# Fitting a minibinder to a bacterial GrpB family protein

How can a small protein cover greasy patches that lie among charged side chains? This site on a bacterial GrpB family protein mixes methionine, phenylalanine and valine with arginine and aspartate. Burying nonpolar surface is generally favorable, but taking water away from a charge is costly unless a polar partner replaces it.

Target sequence: MEPSPRRVLQAVSDASARDWALIAARRGGGHEMGATPDKVAALLDTTRALDGIGAPHALIGGVAVGIHSGVPRATADTDIAVMSTFERAVIVQALTKAAFRLTGEFAHSANFRHPSGEPVQLVFDVAFDAMIGRAERFPIGTADVRIVRKADLIAMKERAAADPSRPRSKALRDRADVELLRGDVPDPDEGW

Starting binder, 63 residues: QRAKDVNRAFTPEESAAFLEFFQEYFLGAPADDPAGARRRAELYAGLSPDARQFFRWLLDLLD

Folding the sequences together gives this model.
Amino acid sequence: MEPSPRRVLQAVSDASARDWALIAARRGGGHEMGATPDKVAALLDTTRALDGIGAPHALIGGVAVGIHSGVPRATADTDIAVMSTFERAVIVQALTKAAFRLTGEFAHSANFRHPSGEPVQLVFDVAFDAMIGRAERFPIGTADVRIVRKADLIAMKERAAADPSRPRSKALRDRADVELLRGDVPDPDEGW
Amino acid sequence: QRAKDVNRAFTPEESAAFLEFFQEYFLGAPADDPAGARRRAELYAGLSPDARQFFRWLLDLLD
Repeated sequence: MEPSPRRVLQAVSDASARDWALIAARRGGGHEMGATPDKVAALLDTTRALDGIGAPHALIGGVAVGIHSGVPRATADTDIAVMSTFERAVIVQALTKAAFRLTGEFAHSANFRHPSGEPVQLVFDVAFDAMIGRAERFPIGTADVRIVRKADLIAMKERAAADPSRPRSKALRDRADVELLRGDVPDPDEGW
Repeated sequence: QRAKDVNRAFTPEESAAFLEFFQEYFLGAPADDPAGARRRAELYAGLSPDARQFFRWLLDLLD
């Protein structure tokens, strides 16, 4: 039985928070309050902010792999693709009003810090628009989080792993992620 | 070593070329289809150096 998306996300968030506390203690910080990353809160707050302005979006990357596979996957970032045609200034304003701090902006991305300290990266490129349109809704906490389809993640990782120009260590990681995403299922013979 | 996003906007032509390559790379013919392989190589060769850098950054998002 695979754990729920909420449990997977919480496990990743708890591990991240523990690592932050250890780092802060090592640096002699006597006051760690509010500095503990919270991936659950960051994801829910980002989802609410984007939904509030009607910006189509989808969670991608390692957190999405963990949720689909039921196996928490170590990852530093929360990556969210946002529909490329949506006005970026409106997106930045929405996150800033939700108490995120903009930490960097590039041609196809904007980086933020959630009030908990959790890093969040928004990705803007037309290449993701179709995947955003196919994204699935997952109830996590009090929000419906939009997550890129498992099939789209598998397709992308299989193609990256098959590319002879991709560094071998990354190709092996992509193949491992595909195995996690496909996992053993007690009754896999049904039409998918 | 991590790839980095680029610091400049792409021209409309660069964006269109990148999208066509991206779609063929991830959603096109199977990896072992010779016609698909030729198409991917042609599309990649048409990308600007910055678009190729952006592609590498994008591949790192899969992690």

Every structure and binding outcome described here is computed rather than measured. Each variant is made from, and compared with, the best binder so far, called the template.

## Variant 1

Problem: What does Phe26→Tyr/Arg56→Ser do to the starting binder?

Solution: It is predicted to bind more weakly. Phe26, in helix 1, rests against target Met156 and Arg159, while Arg56, in helix 3, has no steady partner. The added hydroxyl may suit that packing poorly, but the variant cannot be placed reliably.

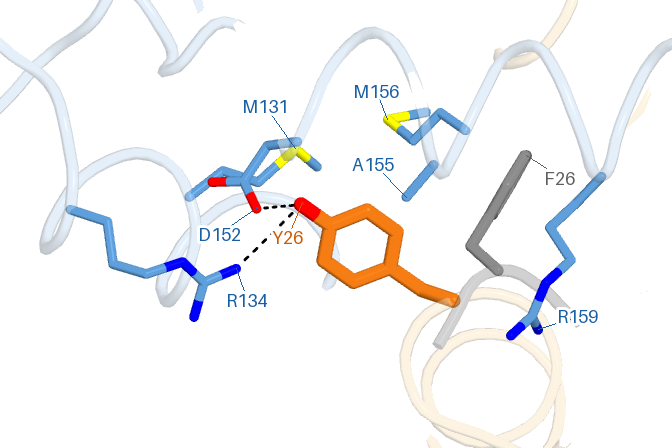
Phe26→Tyr near target Met156 and Arg159, with the old side chain gray, the new one orange and target residues blue. Dashes in these pictures mark polar contacts in a single prediction; the text follows the consensus of the predictions, so the two can differ.

## Variant 2

Problem: How does Phe22→Tyr/Leu62→Tyr fare?

Solution: The calculation strongly disfavors it. In the template, Phe22 of helix 1 meets target Ala127, and Leu62 of helix 3 meets target Met156. Larger, more polar side chains may fit these nonpolar contacts badly, though no dependable pose shows how.

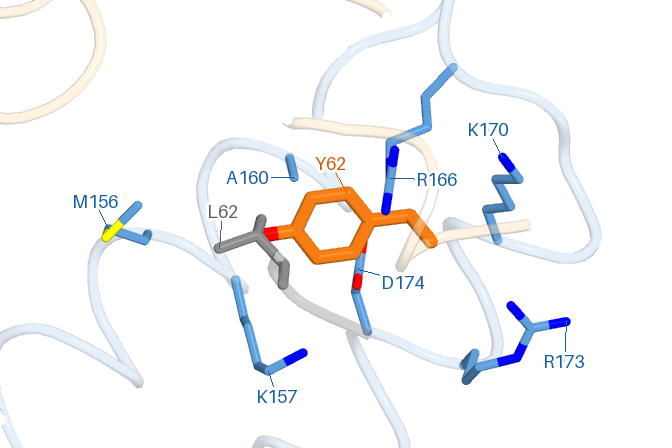
Leu62→Tyr overlaid on the template's pose, near target Met156 and Lys157.

## Variant 3

Problem: What follows from Phe26→Trp/Leu59→Thr?

Solution: A weaker binder is expected, and its placement is uncertain. Tryptophan enlarges the ring beside target Met156, while threonine shortens a helix 3 side chain that lay against target Arg166. Either crowding or lost packing could be responsible.

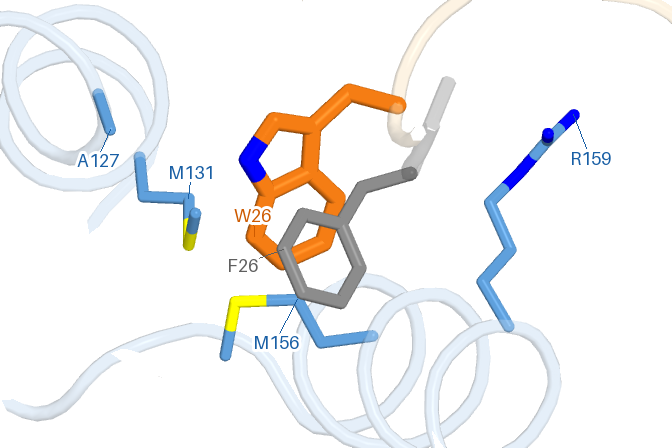
Phe26→Trp near target Met131, Met156 and Arg159.

## Variant 4

Problem: How does Arg56→Val/Leu62→Tyr compare with the template?

Solution: It is predicted to bind worse, again without a trustworthy pose. Leu62 normally touches target Met156 and hydrogen-bonds through its backbone to target Lys157. Both variants with Tyr62 lose ground, suggesting that the ring fits poorly, although neither tests it alone.

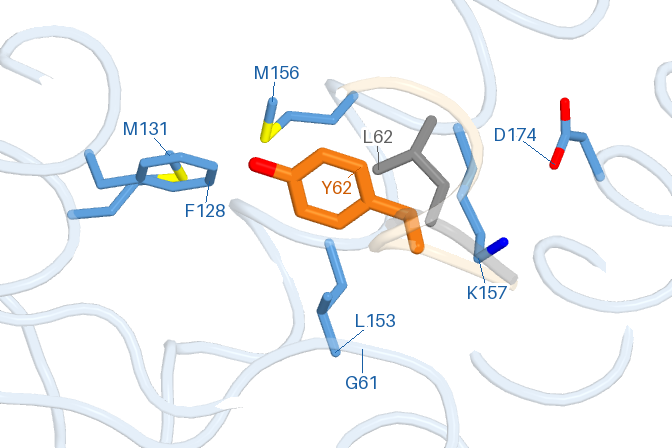
Leu62→Tyr near target Phe128, Met156 and Lys157.

## Variant 5

Problem: What does Arg56→Gln do by itself?

Solution: Predicted binding is about the same, so the template stays. Neither side chain holds a lasting contact with the target. This hints that the losses in variants 1 and 4 come from their other substitutions.

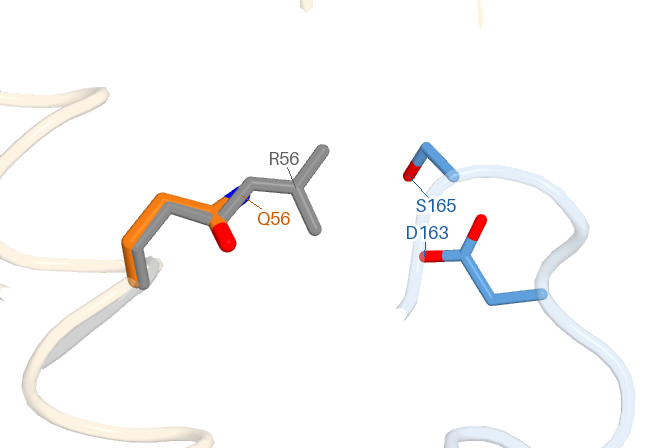
Arg56→Gln with target Asp163 and Ser165.

## Variant 6

Problem: What is the effect of Phe22→Ile/Leu61→Phe?

Solution: The modelled interaction gets weaker. Position 22 loses its ring beside target Ala127, while position 61, in helix 3, gains one where leucine fitted against target Val123 and Phe128. Both remain hydrophobic, so shape may matter, but the new pose is too uncertain to tell.

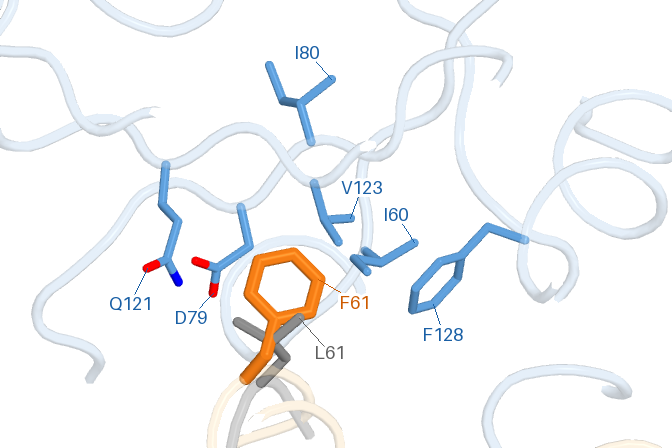
Leu61→Phe near target Ile60, Val123 and Phe128.

## Variant 7

Problem: How does Trp57→Phe, in helix 3, affect the binder?

Solution: The variant is predicted to bind more tightly and becomes the template. The smaller ring still meets target Ser109 and Val123 but trades His108 for Gln121. Elsewhere, binder Arg2 reaches target Asp77 and forms a salt bridge with Asp79, and binder Leu61 picks up target Ile60. Phenylalanine may let the surrounding interface settle more closely.

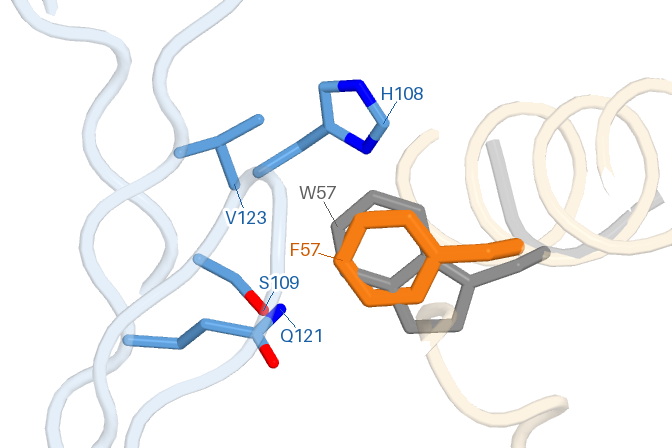
Trp57→Phe with target His108, Ser109, Gln121 and Val123.

## Variant 8

Problem: What happens with Leu19→Trp/Phe26→Asp, both in helix 1?

Solution: This pair is disfavored by the calculation. Trp19 touches target Val126, as leucine did. Asp26 forms a salt bridge with target Arg134 but gives up the ring's packing against Met156 and Arg159, and binder Gly28 loses its backbone hydrogen bond to that same Arg159. The new charge pair apparently fails to repay these losses.

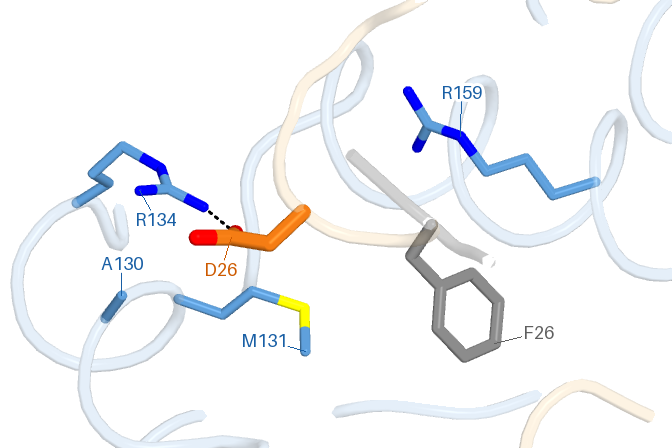
Phe26→Asp near target Arg134 and Arg159, with the template superimposed on the new pose.

## Variant 9

Problem: What does Phe57→Asp do?

Solution: Predicted binding weakens. Aspartate finds no steady partner where the ring covered target Ser109, Gln121 and Val123. Binder Arg2 also loses its salt bridge to target Asp79, and binder Asp5 its hydrogen bonds to target His108. Despite some new contacts elsewhere, position 57 seems to need nonpolar bulk.

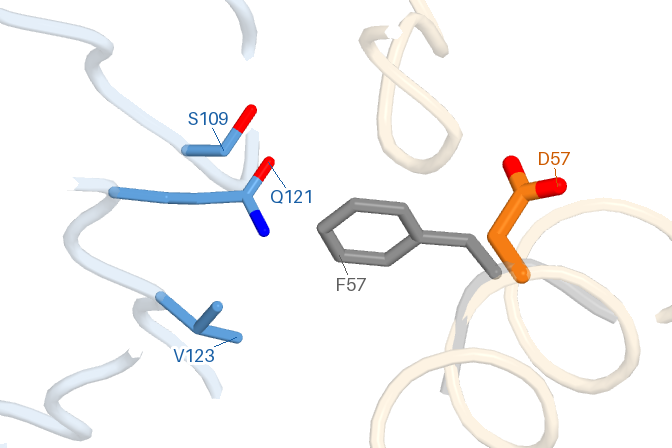
Phe57→Asp with target Ser109, Gln121 and Val123.

## Variant 10

Problem: How does Ala31→Met/Phe54→Lys fare?

Solution: It is expected to be a stronger binder, and both substitutions enter the template. Loop residue Ala31 only grazed target Arg159 and Ala162, whereas methionine lies against both and Asp163. In helix 3, Phe54 rested on target His108 and Asp125; lysine hydrogen-bonds to the first and forms a salt bridge with the second. Either substitution could explain the gain.

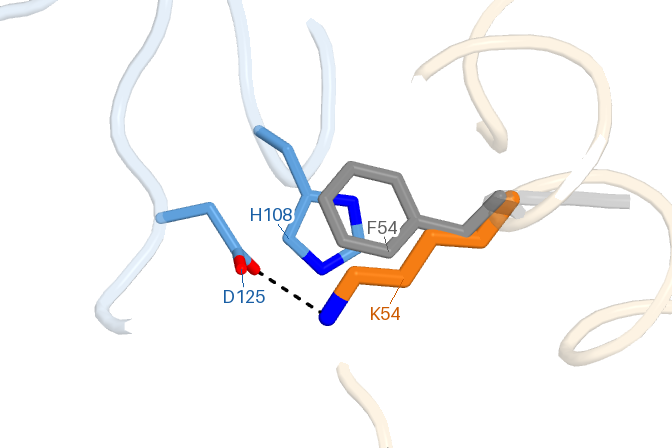
Phe54→Lys with target His108 and Asp125.

## Variant 11

Problem: What happens when Met31→Ala is made alone?

Solution: The variant is predicted to bind worse, so Met31 stays. Alanine merely brushes target Ala162, and binder Glu24 loses its backbone hydrogen bond to target Arg159. New salt bridges from binder Asp63 evidently do not compensate. This isolates a benefit of methionine, probably its longer reach.

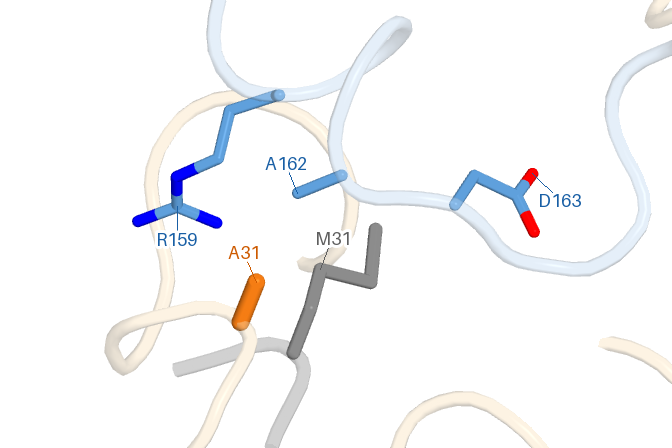
Met31→Ala with target Arg159, Ala162 and Asp163.

## Variant 12

Problem: What results from Leu27→Phe/Lys54→Phe/Leu58→Val?

Solution: The modelled interaction gets stronger, and all three are carried forward. Leu27, in helix 1, hardly reached target Arg159, but phenylalanine spreads across Asp152, Ala155 and Met156. Phe54 exchanges lysine's polar bonds for packing against target His108 and Asp125, while Val58, in helix 3, keeps leucine's contact with target Phe128. The surface covered by Phe27 is a plausible cause, though no variant isolates it.

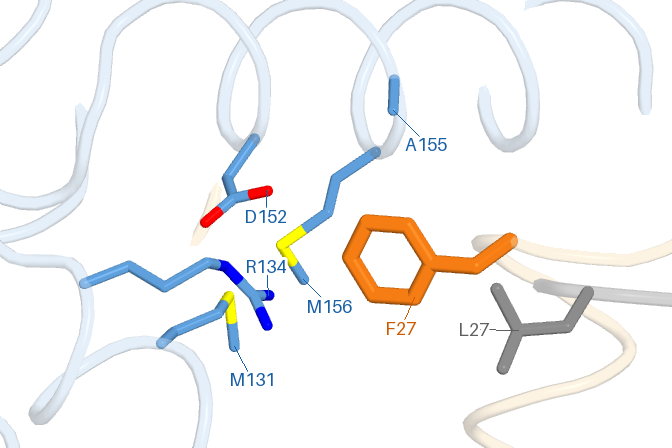
Leu27→Phe near target Asp152, Ala155 and Met156.

## Variant 13

Problem: How does Glu24→Ala/Ala29→Pro compare?

Solution: The calculation has no clear preference, and the template is kept. Position 24, in helix 1, and position 29, in the following loop, hydrogen-bond to target Arg159 before and after. These bonds use the backbone, which probably explains why the side chains can change.

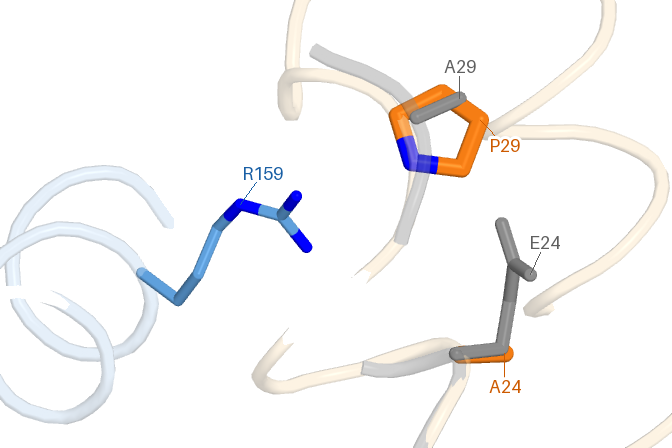
Glu24→Ala/Ala29→Pro with target Arg159.

## Variant 14

Problem: What does Leu59→Met/Leu62→Pro do in helix 3?

Solution: The variant is predicted to bind far more weakly, and no reliable pose emerges. Leu59 only skims target Ala160 and Arg166 in this template, whereas Leu62 engages target Met156 and Lys157. Proline lacks an amide hydrogen and could distort the helix end, making it the likelier, though unproven, cause.

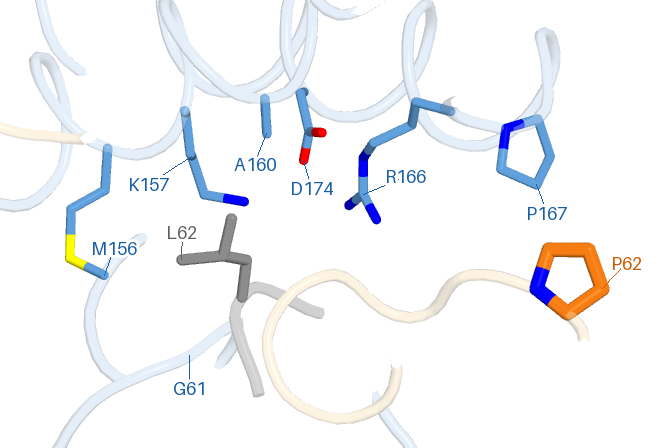
Leu62→Pro overlaid on the template's pose, near target Met156 and Lys157.

## Variant 15

Problem: What is the effect of Ala9→Pro/Ser15→Arg/Met31→Pro?

Solution: Expected binding is essentially unchanged, so the template stands. Loop residue Pro9 grazes target Ala107 as alanine did, and Pro31 preserves methionine's contacts with target Arg159 and Ala162. In helix 1, Arg15 replaces an unengaged serine, adding a hydrogen bond to target His108, a salt bridge with Asp125 and packing against Val126. Contacts lost by binder Phe18 and Glu24 may offset these additions.

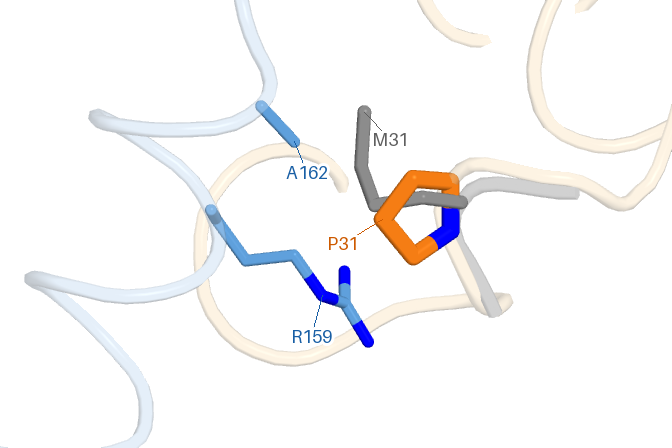
Met31→Pro with target Arg159 and Ala162.

## What this target wants

The best design is variant 12, predicted to bind far better than the start. It carries Leu27→Phe/Ala31→Met/Trp57→Phe/Leu58→Val.

Final sequence: QRAKDVNRAFTPEESAAFLEFFQEYFFGAPMDDPAGARRRAELYAGLSPDARQFFRFVLDLLD

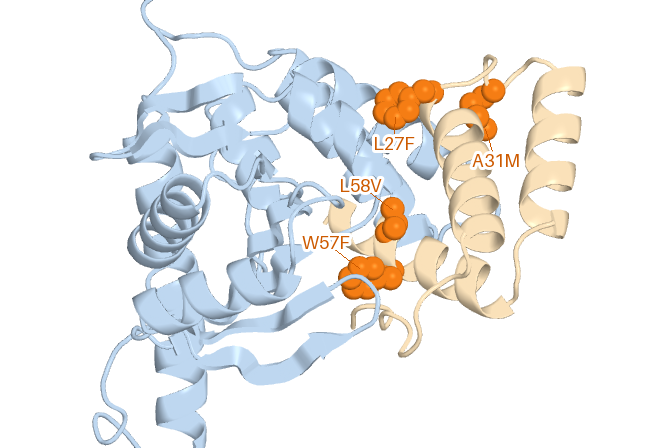
The final complex, with the target pale blue, the binder pale orange and side chains that differ from the start as orange spheres.

The predictions favor nonpolar coverage from two binder helices. In helix 1, phenylalanines at 22, 26 and 27 gather around target Met156. In helix 3, Phe57 suits the surface by target Val123 better than tryptophan or aspartate, while aliphatic residues at 58, 61 and 62 cover target Phe128 and Met156. At binder position 31, methionine is favored over alanine, and proline appears tolerated. Position 54 accommodates phenylalanine or lysine.

Polar contacts surround this packing in the model. Binder Arg2 pairs with target Asp77 and Asp79, binder Asp5 hydrogen-bonds to target His108 and Ser109, and binder Asp60 and Asp63 pair with target Lys170. The binder's backbone at 24, 25, 28 and 29 holds target Arg159.

The predictions disfavor aspartate at 57. They also disfavor every variant that replaces Phe22, Phe26, Leu61 or Leu62, although each of those carries a second substitution. Overall, they favor keeping well-fitted hydrophobic contacts over trading them for an extra salt bridge.